The target is a NIPSNAP family protein from the Rhizobium/Agrobacterium group.

Target sequence: MITCYLKYTIDPHKLAEFEDYARLWIPIVNRMGGTHHGYFLPSEGANNIALALFSFPSLAAYEDYRARMAVDPECIAAYELDKCNRSIISFERSFMRPMFG

Starting nanobody, numbered sequentially along its chain: QVQLQESGGGLVQAGGSLRLSCAASGNTDDADLMGWYRQAPGKEREFVAGINWKGETAYADSVKGRFTISRDNAKNTVYLQMNSLKPEDTAVYYCAVLFIGFGGSGRYLDYWGQGTQVTVSS

The predicted pose of the binder on its target:
Amino acid sequence: MITCYLKYTIDPHKLAEFEDYARLWIPIVNRMGGTHHGYFLPSEGANNIALALFSFPSLAAYEDYRARMAVDPECIAAYELDKCNRSIISFERSFMRPMFG
Amino acid sequence: QVQLQESGGGLVQAGGSLRLSCAASGNTDDADLMGWYRQAPGKEREFVAGINWKGETAYADSVKGRFTISRDNAKNTVYLQMNSLKPEDTAVYYCAVLFIGFGGSGRYLDYWGQGTQVTVSS
Repeated sequence: MITCYLKYTIDPHKLAEFEDYARLWIPIVNRMGGTHHGYFLPSEGANNIALALFSFPSLAAYEDYRARMAVDPECIAAYELDKCNRSIISFERSFMRPMFG
Repeated sequence: QVQLQESGGGLVQAGGSLRLSCAASGNTDDADLMGWYRQAPGKEREFVAGINWKGETAYADSVKGRFTISRDNAKNTVYLQMNSLKPEDTAVYYCAVLFIGFGGSGRYLDYWGQGTQVTVSS
């Protein structure tokens, strides 16, 4: 089990656009062999930082997800939406060992 | 960095065929998608076809069954075989190489060619 941690720096004037984009990915990750743990959006504190966490059984399963998403019609549409909205300024990504209990 | 050069465009009669080529220079080994987009005058650029590193493909509905994308890794080249061409296929065709972020993140990097004109006469 490996967890992908994503920290987004977003345009604070485009939070709604980011939320629309993010909502697409929860079911996509889940149908492609992962488990999406959700997006965590600005509330109190920084107004431009969002997090996402999702897990796969292994890095090999994650690599298969990466290949499938590149040619998946919903993912292609999602990337075109993000390109038009430009809500994501930058991101960082880490792979972590989960400890749920 | 990646540089892309398209070739193979031109004028063709409706029902005819063309083969577009996209030669890439630089390292594309980590690319998530290599593919083709097109833009007709007065329209937004639209996805046409793509191929991932495993050789899996995607096509826009408007070209499915008529266009075939392929990749020659030894030549670092992507091809678009366009058959049964229609006047509606008239556009500038752009090659693209995309390094897509993971887990629903935005695109990390994208590279585009200069475009090649395809004109289909009735």

Every structure and every effect on binding described here is a computational prediction, not a measurement.

## Design 1: position 102

Comparing p.Phe102Leu with the reference (the best design so far, here the starting nanobody) gives a prediction of equivalent binding. In CDR3, Phe102 rests against target Tyr62, Arg66 and Arg93. Leucine keeps Tyr62 and Arg93 but trades Arg66 for Leu6 and Phe95, so an aromatic ring seems unnecessary. The reference stands.

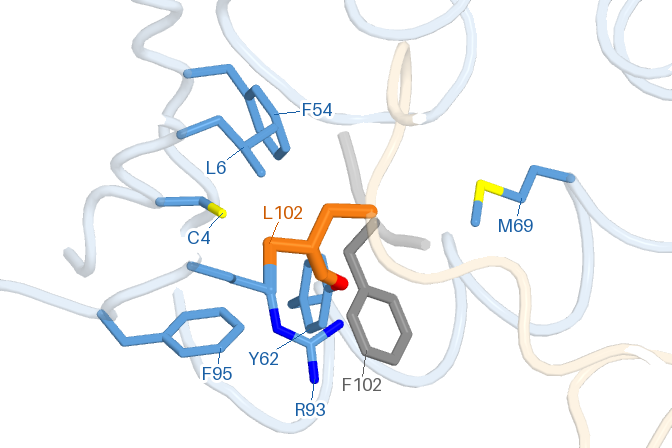
Close-up of p.Phe102Leu near target Leu6, Tyr62, Arg93 and Phe95, with the old side chain gray, the new one orange and target residues blue. Only one of the repeated predictions is pictured each time, with dashes for its possible hydrogen bonds; the discussion ignores those that don't recur across predictions.

## Design 2: position 54

Where p.Lys54Arg is made, predicted affinity climbs. Both side chains at this CDR2 position form a salt bridge with target Asp64 and lie against Ala67, while binder Ser105 loses contact with target Phe91. Arginine's broad guanidinium group may pair better with the carboxylate, though the contacts alone do not explain the gain. This design becomes the reference.

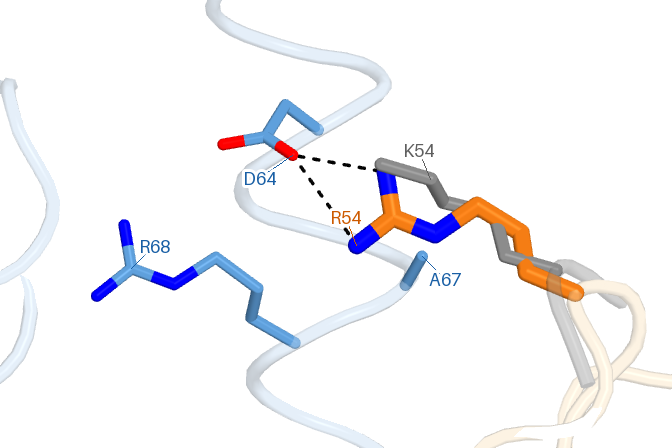
p.Lys54Arg with target Asp64, Ala67 and Arg68.

## Design 3: positions 102 and 106

Relative to the reference, p.Phe102Tyr with p.Gly106Asn makes the modelled interaction neither stronger nor weaker. Phe102's packing against target Tyr62 and Arg93 gives way to glancing contact with Arg66 and Arg93. Gly106 only brushes the target, and asparagine finds no lasting partner. Neither CDR3 substitution is kept.

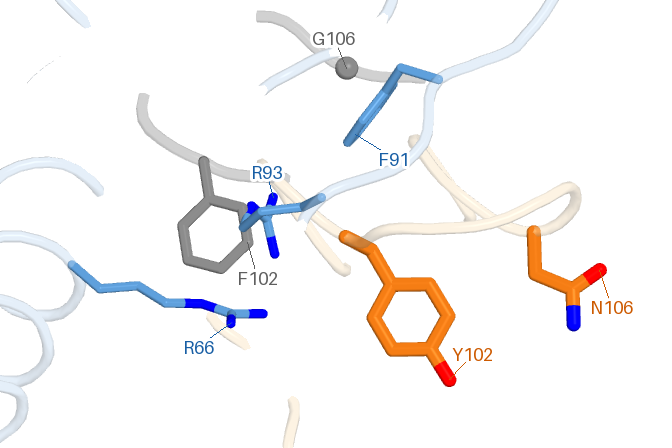
p.Phe102Tyr and p.Gly106Asn near target Arg66, Phe91 and Arg93, with the old binder overlaid on the new pose.

## Design 4: position 52

The binder receives p.Asn52Pro, and the predicted outcome is a steep decline. Asn52 in CDR2 hydrogen-bonds to the backbone of target Ala67 and leans on Val71. With proline, the binder cannot be placed reliably on the target. Proline cannot donate that bond and may also distort the loop, so Asn52 stays.

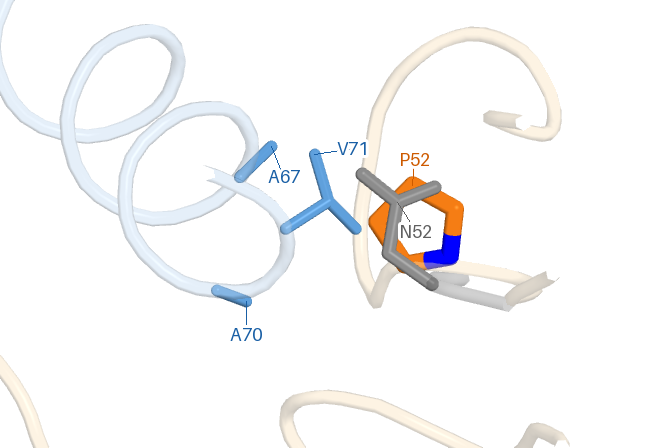
p.Asn52Pro with target Ala67, Ala70 and Val71.

## Design 5: position 99

Binding after p.Phe99Asn is predicted to be stronger. Phe99 in CDR3 has no stable target contact, and asparagine only grazes target Arg66 and Tyr79. The pose shifts, however: binder Leu98 meets target Tyr79, and binder Ile100 gains Met69 and Cys75, while Phe102's contact with target Arg93 and Ser105's hydrogen bond to target Tyr21 disappear. Removing the ring probably lets its neighbors settle more closely. This is the new reference.

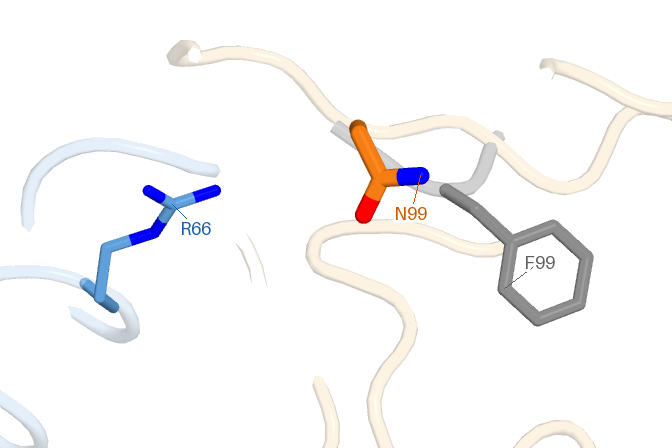
p.Phe99Asn with target Arg66.

## Design 6: positions 33 and 54

Next come p.Leu33Arg and p.Arg54Lys, and the resulting binder is expected to be much looser than the reference. Leu33 in CDR1 skims target Ala70 and Val71, whereas arginine presses against Ala70 and hydrogen-bonds to its backbone. Lys54 retains the bridge to target Asp64. The pose moves, adding contacts elsewhere but separating binder Leu98 and Asp110 from target Tyr79, and Ile100 from target Cys75. The two effects cannot be disentangled, and both substitutions are dropped.

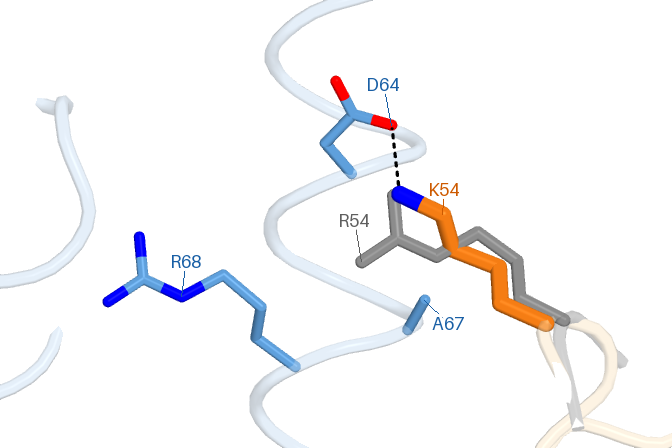
p.Arg54Lys with target Asp64, Ala67 and Arg68.

## Design 7: position 98

Set against the reference, p.Leu98Met gives worse predicted binding. Methionine still meets target Tyr79, but the pose shifts, and binder Ile100 and Asp110 lose their packing against target Cys75 and Tyr79, respectively. The flexible chain may support this part of CDR3 less well, and Leu98 remains.

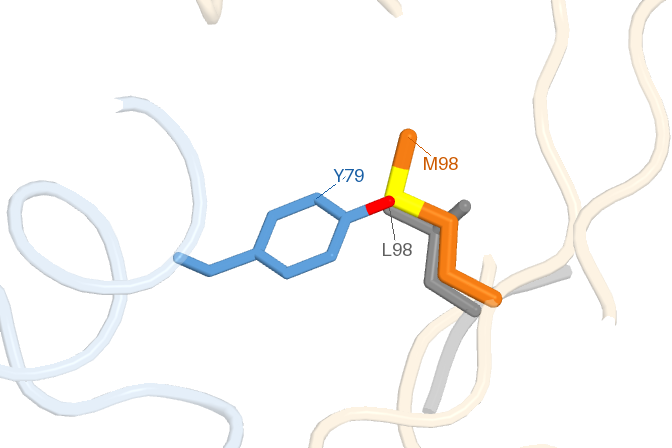
p.Leu98Met with target Tyr79.

## Design 8: positions 98 and 101

With p.Leu98Ile and p.Gly101Asp, computed affinity slips. Isoleucine lacks leucine's contact with target Tyr79. Position 101 exchanges a backbone hydrogen bond to target Arg66 for packing against Phe91 and a salt bridge with Arg93. In the shifted pose, binder Asp110 also leaves target Tyr79, and Ile100 leaves target Cys75. The new charge pair apparently cannot offset these losses, and neither substitution is retained.

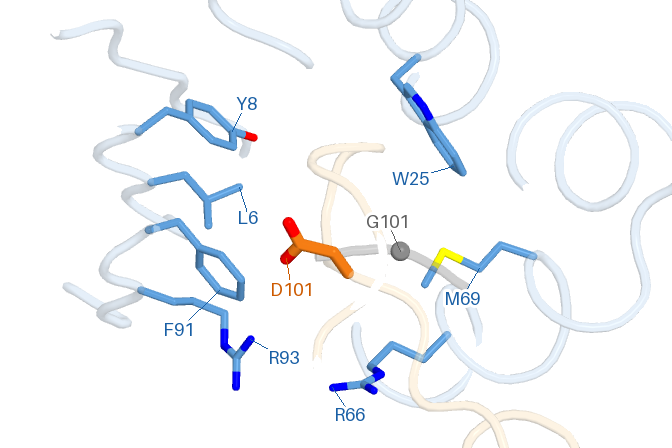
p.Gly101Asp with target Arg66, Phe91 and Arg93 among its neighbors.

## Design 9: position 33

Relative to the reference, p.Leu33Phe makes the predicted interaction far weaker. The ring sits more fully against target Ala70 than leucine does, but binder Ile100, Tyr108 and Asp110 lose packing with target Met69, Phe91 and Tyr79, respectively. Extra bulk in CDR1 may disturb the seating of CDR3. Leu33 is kept.

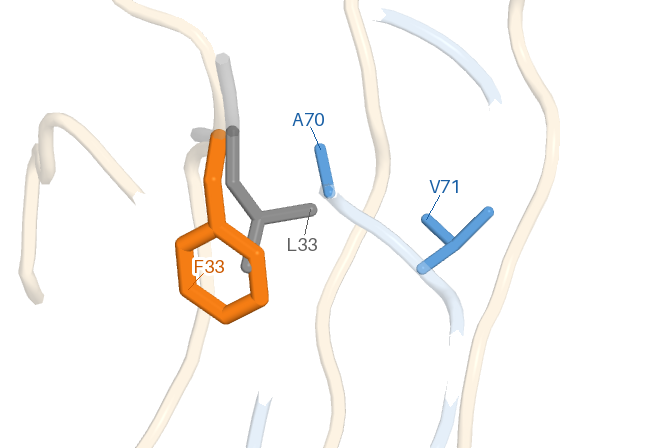
p.Leu33Phe with target Ala70 and Val71.

## Design 10: positions 103 and 104

Two changes are made to CDR3, p.Gly103Glu and p.Gly104Glu, and the modelled result is a decline. Both glycines hydrogen-bond through their backbones to target Arg93, and Gly103 also to Tyr62. Glu103 instead lies among target Trp25, Phe54 and Tyr65, while Glu104 forms salt bridges with Arg66 and Arg93. As the pose shifts, binder Leu98 loses target Tyr79, and Ile100 loses target Met69 and Ala70. Burying a charge among aromatic rings may also be costly. The glycines stay.

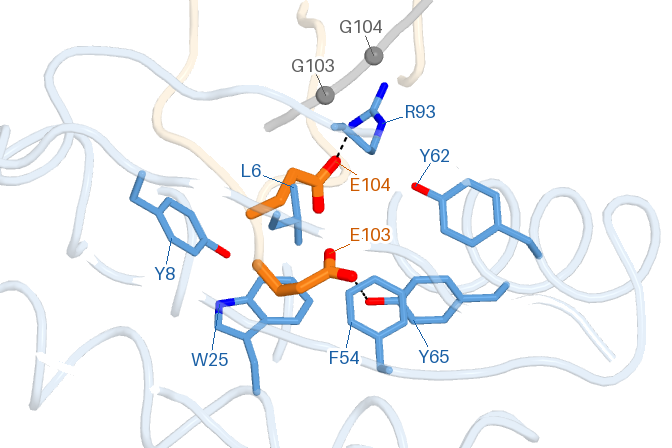
p.Gly103Glu and p.Gly104Glu near target Tyr8, Trp25, Phe54, Tyr65 and Arg93, with the old binder overlaid on the new pose.

## Design 11: position 103

Binding after p.Gly103Lys is computed to be weaker. Lysine gives up the backbone bonds to target Tyr62 and Arg93 and brings a positive charge near Arg66, while binder Ile100 loses target Met69. Repulsion may contribute, but glutamate also appears in a weaker design, so the loop may simply need a small, flexible residue. The reference is unchanged.

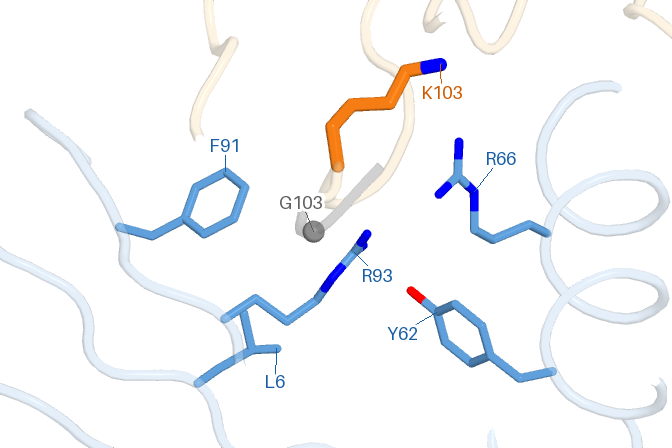
p.Gly103Lys with target Tyr62, Arg66 and Arg93.

## Design 12: positions 33 and 54

The pair under evaluation is p.Leu33Phe and p.Arg54Lys, predicted to give a much looser binder than the reference. Phe33 only brushes target Ala70, and Lys54 still pairs with target Asp64. The pose moves, and binder Ile100, Tyr108 and Asp110 lose packing with target Cys75, Phe91 and Tyr79, respectively. Because p.Leu33Phe alone causes a large predicted loss, it probably accounts for much of this one. Both are discarded.

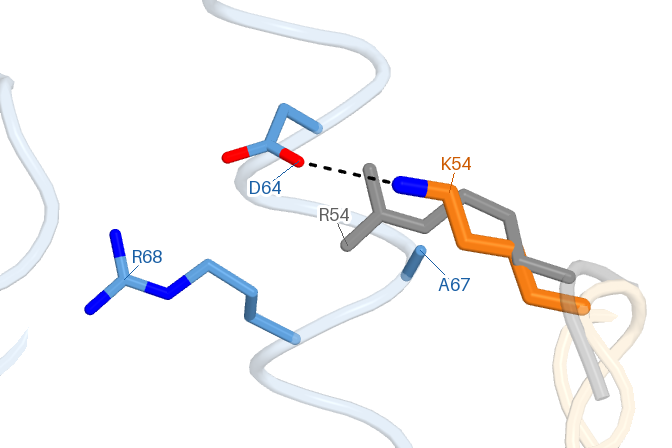
p.Arg54Lys beside target Asp64, Ala67 and Arg68.

## Design 13: position 32

The comparison of p.Asp32Glu with the reference predicts worse binding. Either acid in CDR1 forms a salt bridge with target Arg66, but with glutamate, binder Ile100 and Asp110 no longer nestle against target Cys75 and Tyr79. The extra methylene may hold the partners at a less suitable spacing, so Asp32 remains.

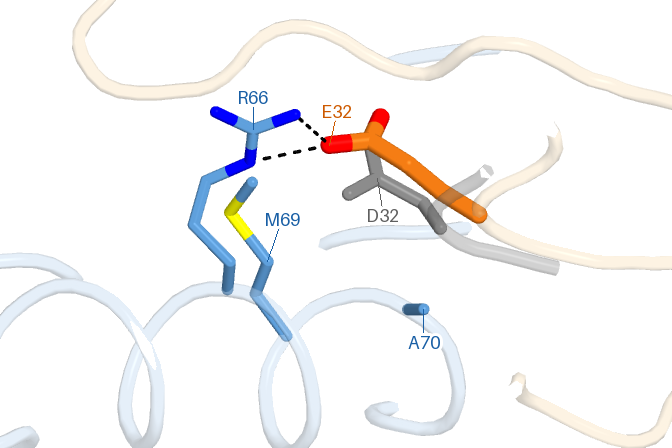
p.Asp32Glu with target Arg66, Met69 and Ala70.

## Design 14: positions 58 and 102

Where p.Ala58Ile and p.Phe102Gly are combined, modelled affinity rises. In CDR2, Ala58 reaches only target Val71, while isoleucine also covers Asp72 and Pro73. Phe102, by now against target Tyr8, Tyr21, Asp82, Ile88 and Phe91, gives way to a glycine that lightly touches the region around Trp25 and Tyr65. Binder Asp32 and Glu56 gain target Met69 and Val71, and Gly103 gains a backbone bond to target Tyr65. Wider nonpolar contact, a more pliable CDR3, or both could be responsible. The pair enters the reference.

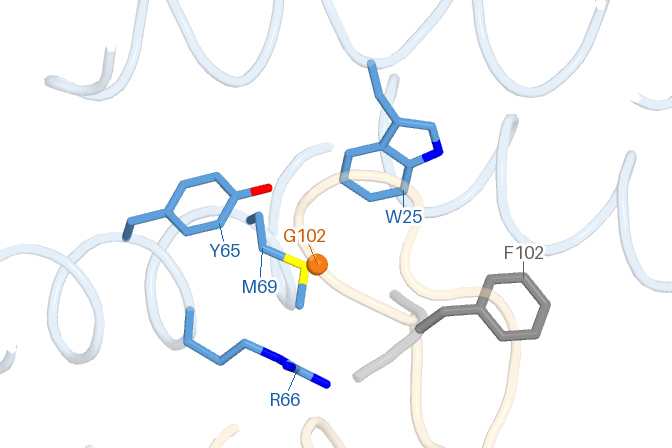
p.Phe102Gly near target Trp25, Tyr65, Arg66 and Met69, with the old binder overlaid on the new pose.

## Design 15: position 58

Relative to the reference, p.Ile58Leu leaves the predicted interaction about as strong. Leucine keeps target Val71 and Pro73 but misses Asp72, and binder Glu56 and Arg107 lose some packing. Either branched aliphatic side chain seems to suit this patch. Ile58 is retained.

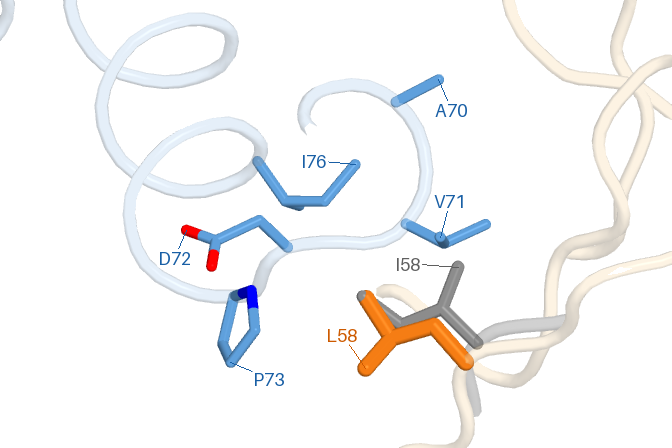
p.Ile58Leu with target Val71, Asp72 and Pro73.

## Design 16: position 105

The change p.Ser105Asp is made, with essentially no effect on computed binding. Ser105 in CDR3 touches target Leu6 and Phe91 and bonds through its backbone to Tyr8. Aspartate keeps the packing and adds a hydrogen bond to Tyr62 and salt bridges with Arg66 and Arg93, but binder residues 104 and 105 both lose their bonds to Tyr8. Gains and losses may cancel, and serine stays.

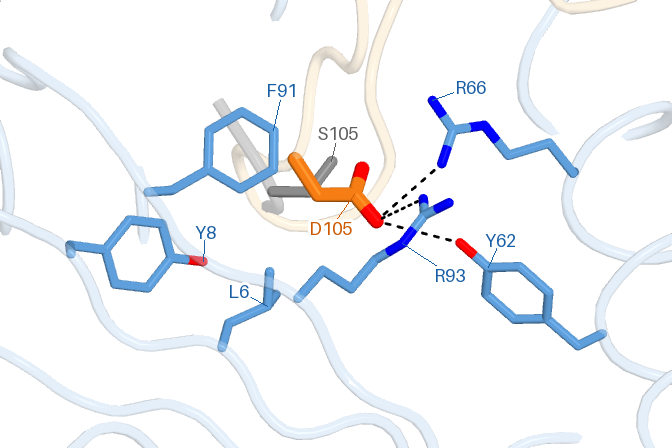
p.Ser105Asp with target Tyr8, Tyr62, Arg66, Phe91 and Arg93.

## Design 17: positions 105 and 108

Binding after p.Ser105Lys and p.Tyr108Glu is expected to be about the same. Both original residues rest on target Phe91, and neither replacement holds a target contact. Binder Gly103 and Gly104 also lose backbone bonds to target Tyr65 and Tyr8. This stretch of CDR3 appears to contribute less than its contacts suggest. The reference carries on.

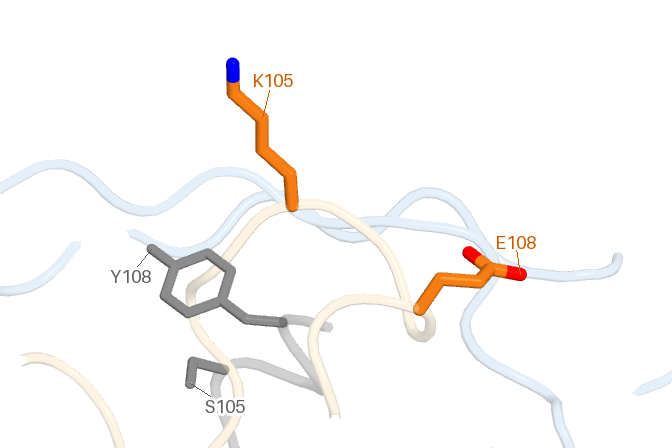
p.Ser105Lys and p.Tyr108Glu, with the old binder overlaid on the new pose and no target residue near enough to draw.

## Design 18: position 98

Here p.Leu98Tyr is evaluated, and the binder is predicted to be about as tight as the reference. Tyrosine preserves the contact with target Tyr79. Binder Ile58, Ile100 and Trp112 gain target Ile76, Trp25 and Lys83, while Asp32, Gly103 and Ser105 each lose an interaction. A ring seems acceptable in this background, but Leu98 is kept.

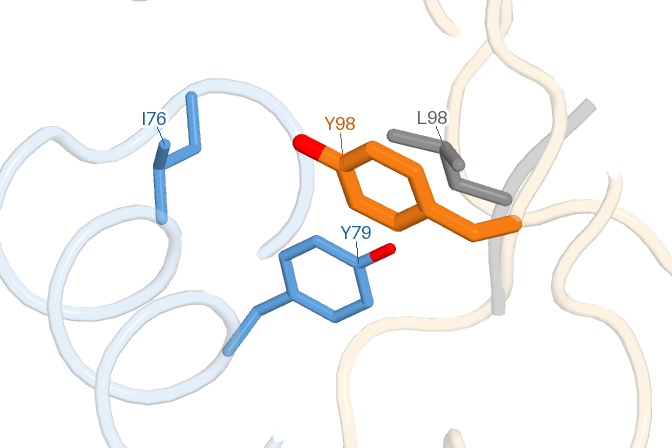
p.Leu98Tyr with target Ile76 and Tyr79.

## Design 19: position 108

Compared with the reference, p.Tyr108Asp gives equivalent predicted binding. Aspartate abandons tyrosine's contact with target Phe91, binder Arg107 loses packing against target Asp82, and Gly104 gains a backbone bond to target Tyr21. As in design 17, the ring appears dispensable. The substitution is not adopted.

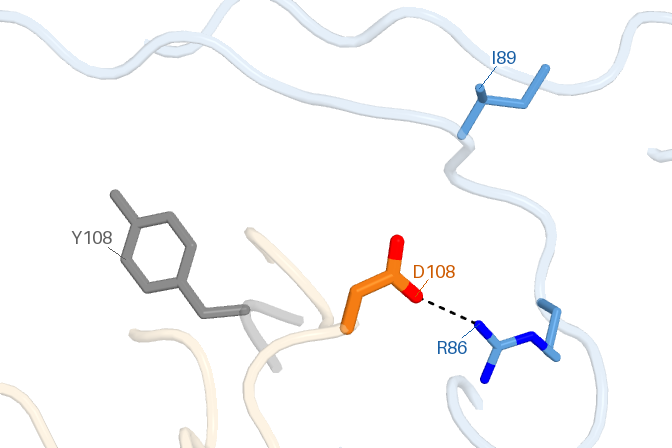
p.Tyr108Asp near target Arg86 and Ile89, with the old binder overlaid on the new pose.

## What the predictions favor

Design 14 is the best overall, carrying p.Lys54Arg, p.Ala58Ile, p.Phe99Asn and p.Phe102Gly. It is predicted to bind far better than the starting nanobody, with a confidently modelled interface.

Final sequence: QVQLQESGGGLVQAGGSLRLSCAASGNTDDADLMGWYRQAPGKEREFVAGINWRGETIYADSVKGRFTISRDNAKNTVYLQMNSLKPEDTAVYYCAVLNIGGGGSGRYLDYWGQGTQVTVSS

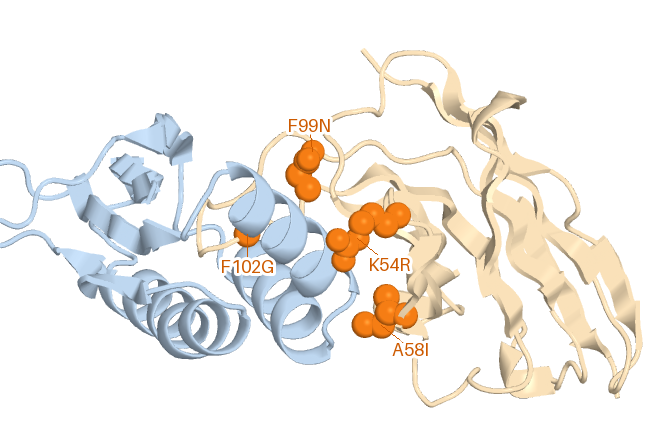
The final complex, with the target pale blue, the binder pale orange and side chains that differ from the start as orange spheres.

The predictions favor a binder seated closely on the target's largely helical stretch from Asp64 to Glu80. Hydrophobic Ile100 lies against target Met69, Ala70, Cys75, Ile76 and Tyr79, with Leu98 and Asp110 also on Tyr79. Losses within this cluster recur in the designs predicted to be weaker. Around it, the preferred residues are a short acid at binder position 32 for target Arg66, asparagine at 52 for the Ala67 backbone, arginine at 54 for Asp64, and isoleucine or leucine at 58 for Val71 and Pro73. Framework Tyr37 and Phe47 meet target Glu80 and Ile76, though neither is varied.

Within CDR3, the models prefer asparagine to phenylalanine at 99 and glycines at 103 and 104, whose backbones bond to the target. Position 102 needs no ring, and 105 and 108 tolerate charge. They disfavor bulk at 33, proline at 52, glutamate at 32, methionine at 98 and long charged side chains at 103. An added salt bridge is not expected to help if it comes at the expense of the central hydrophobic packing.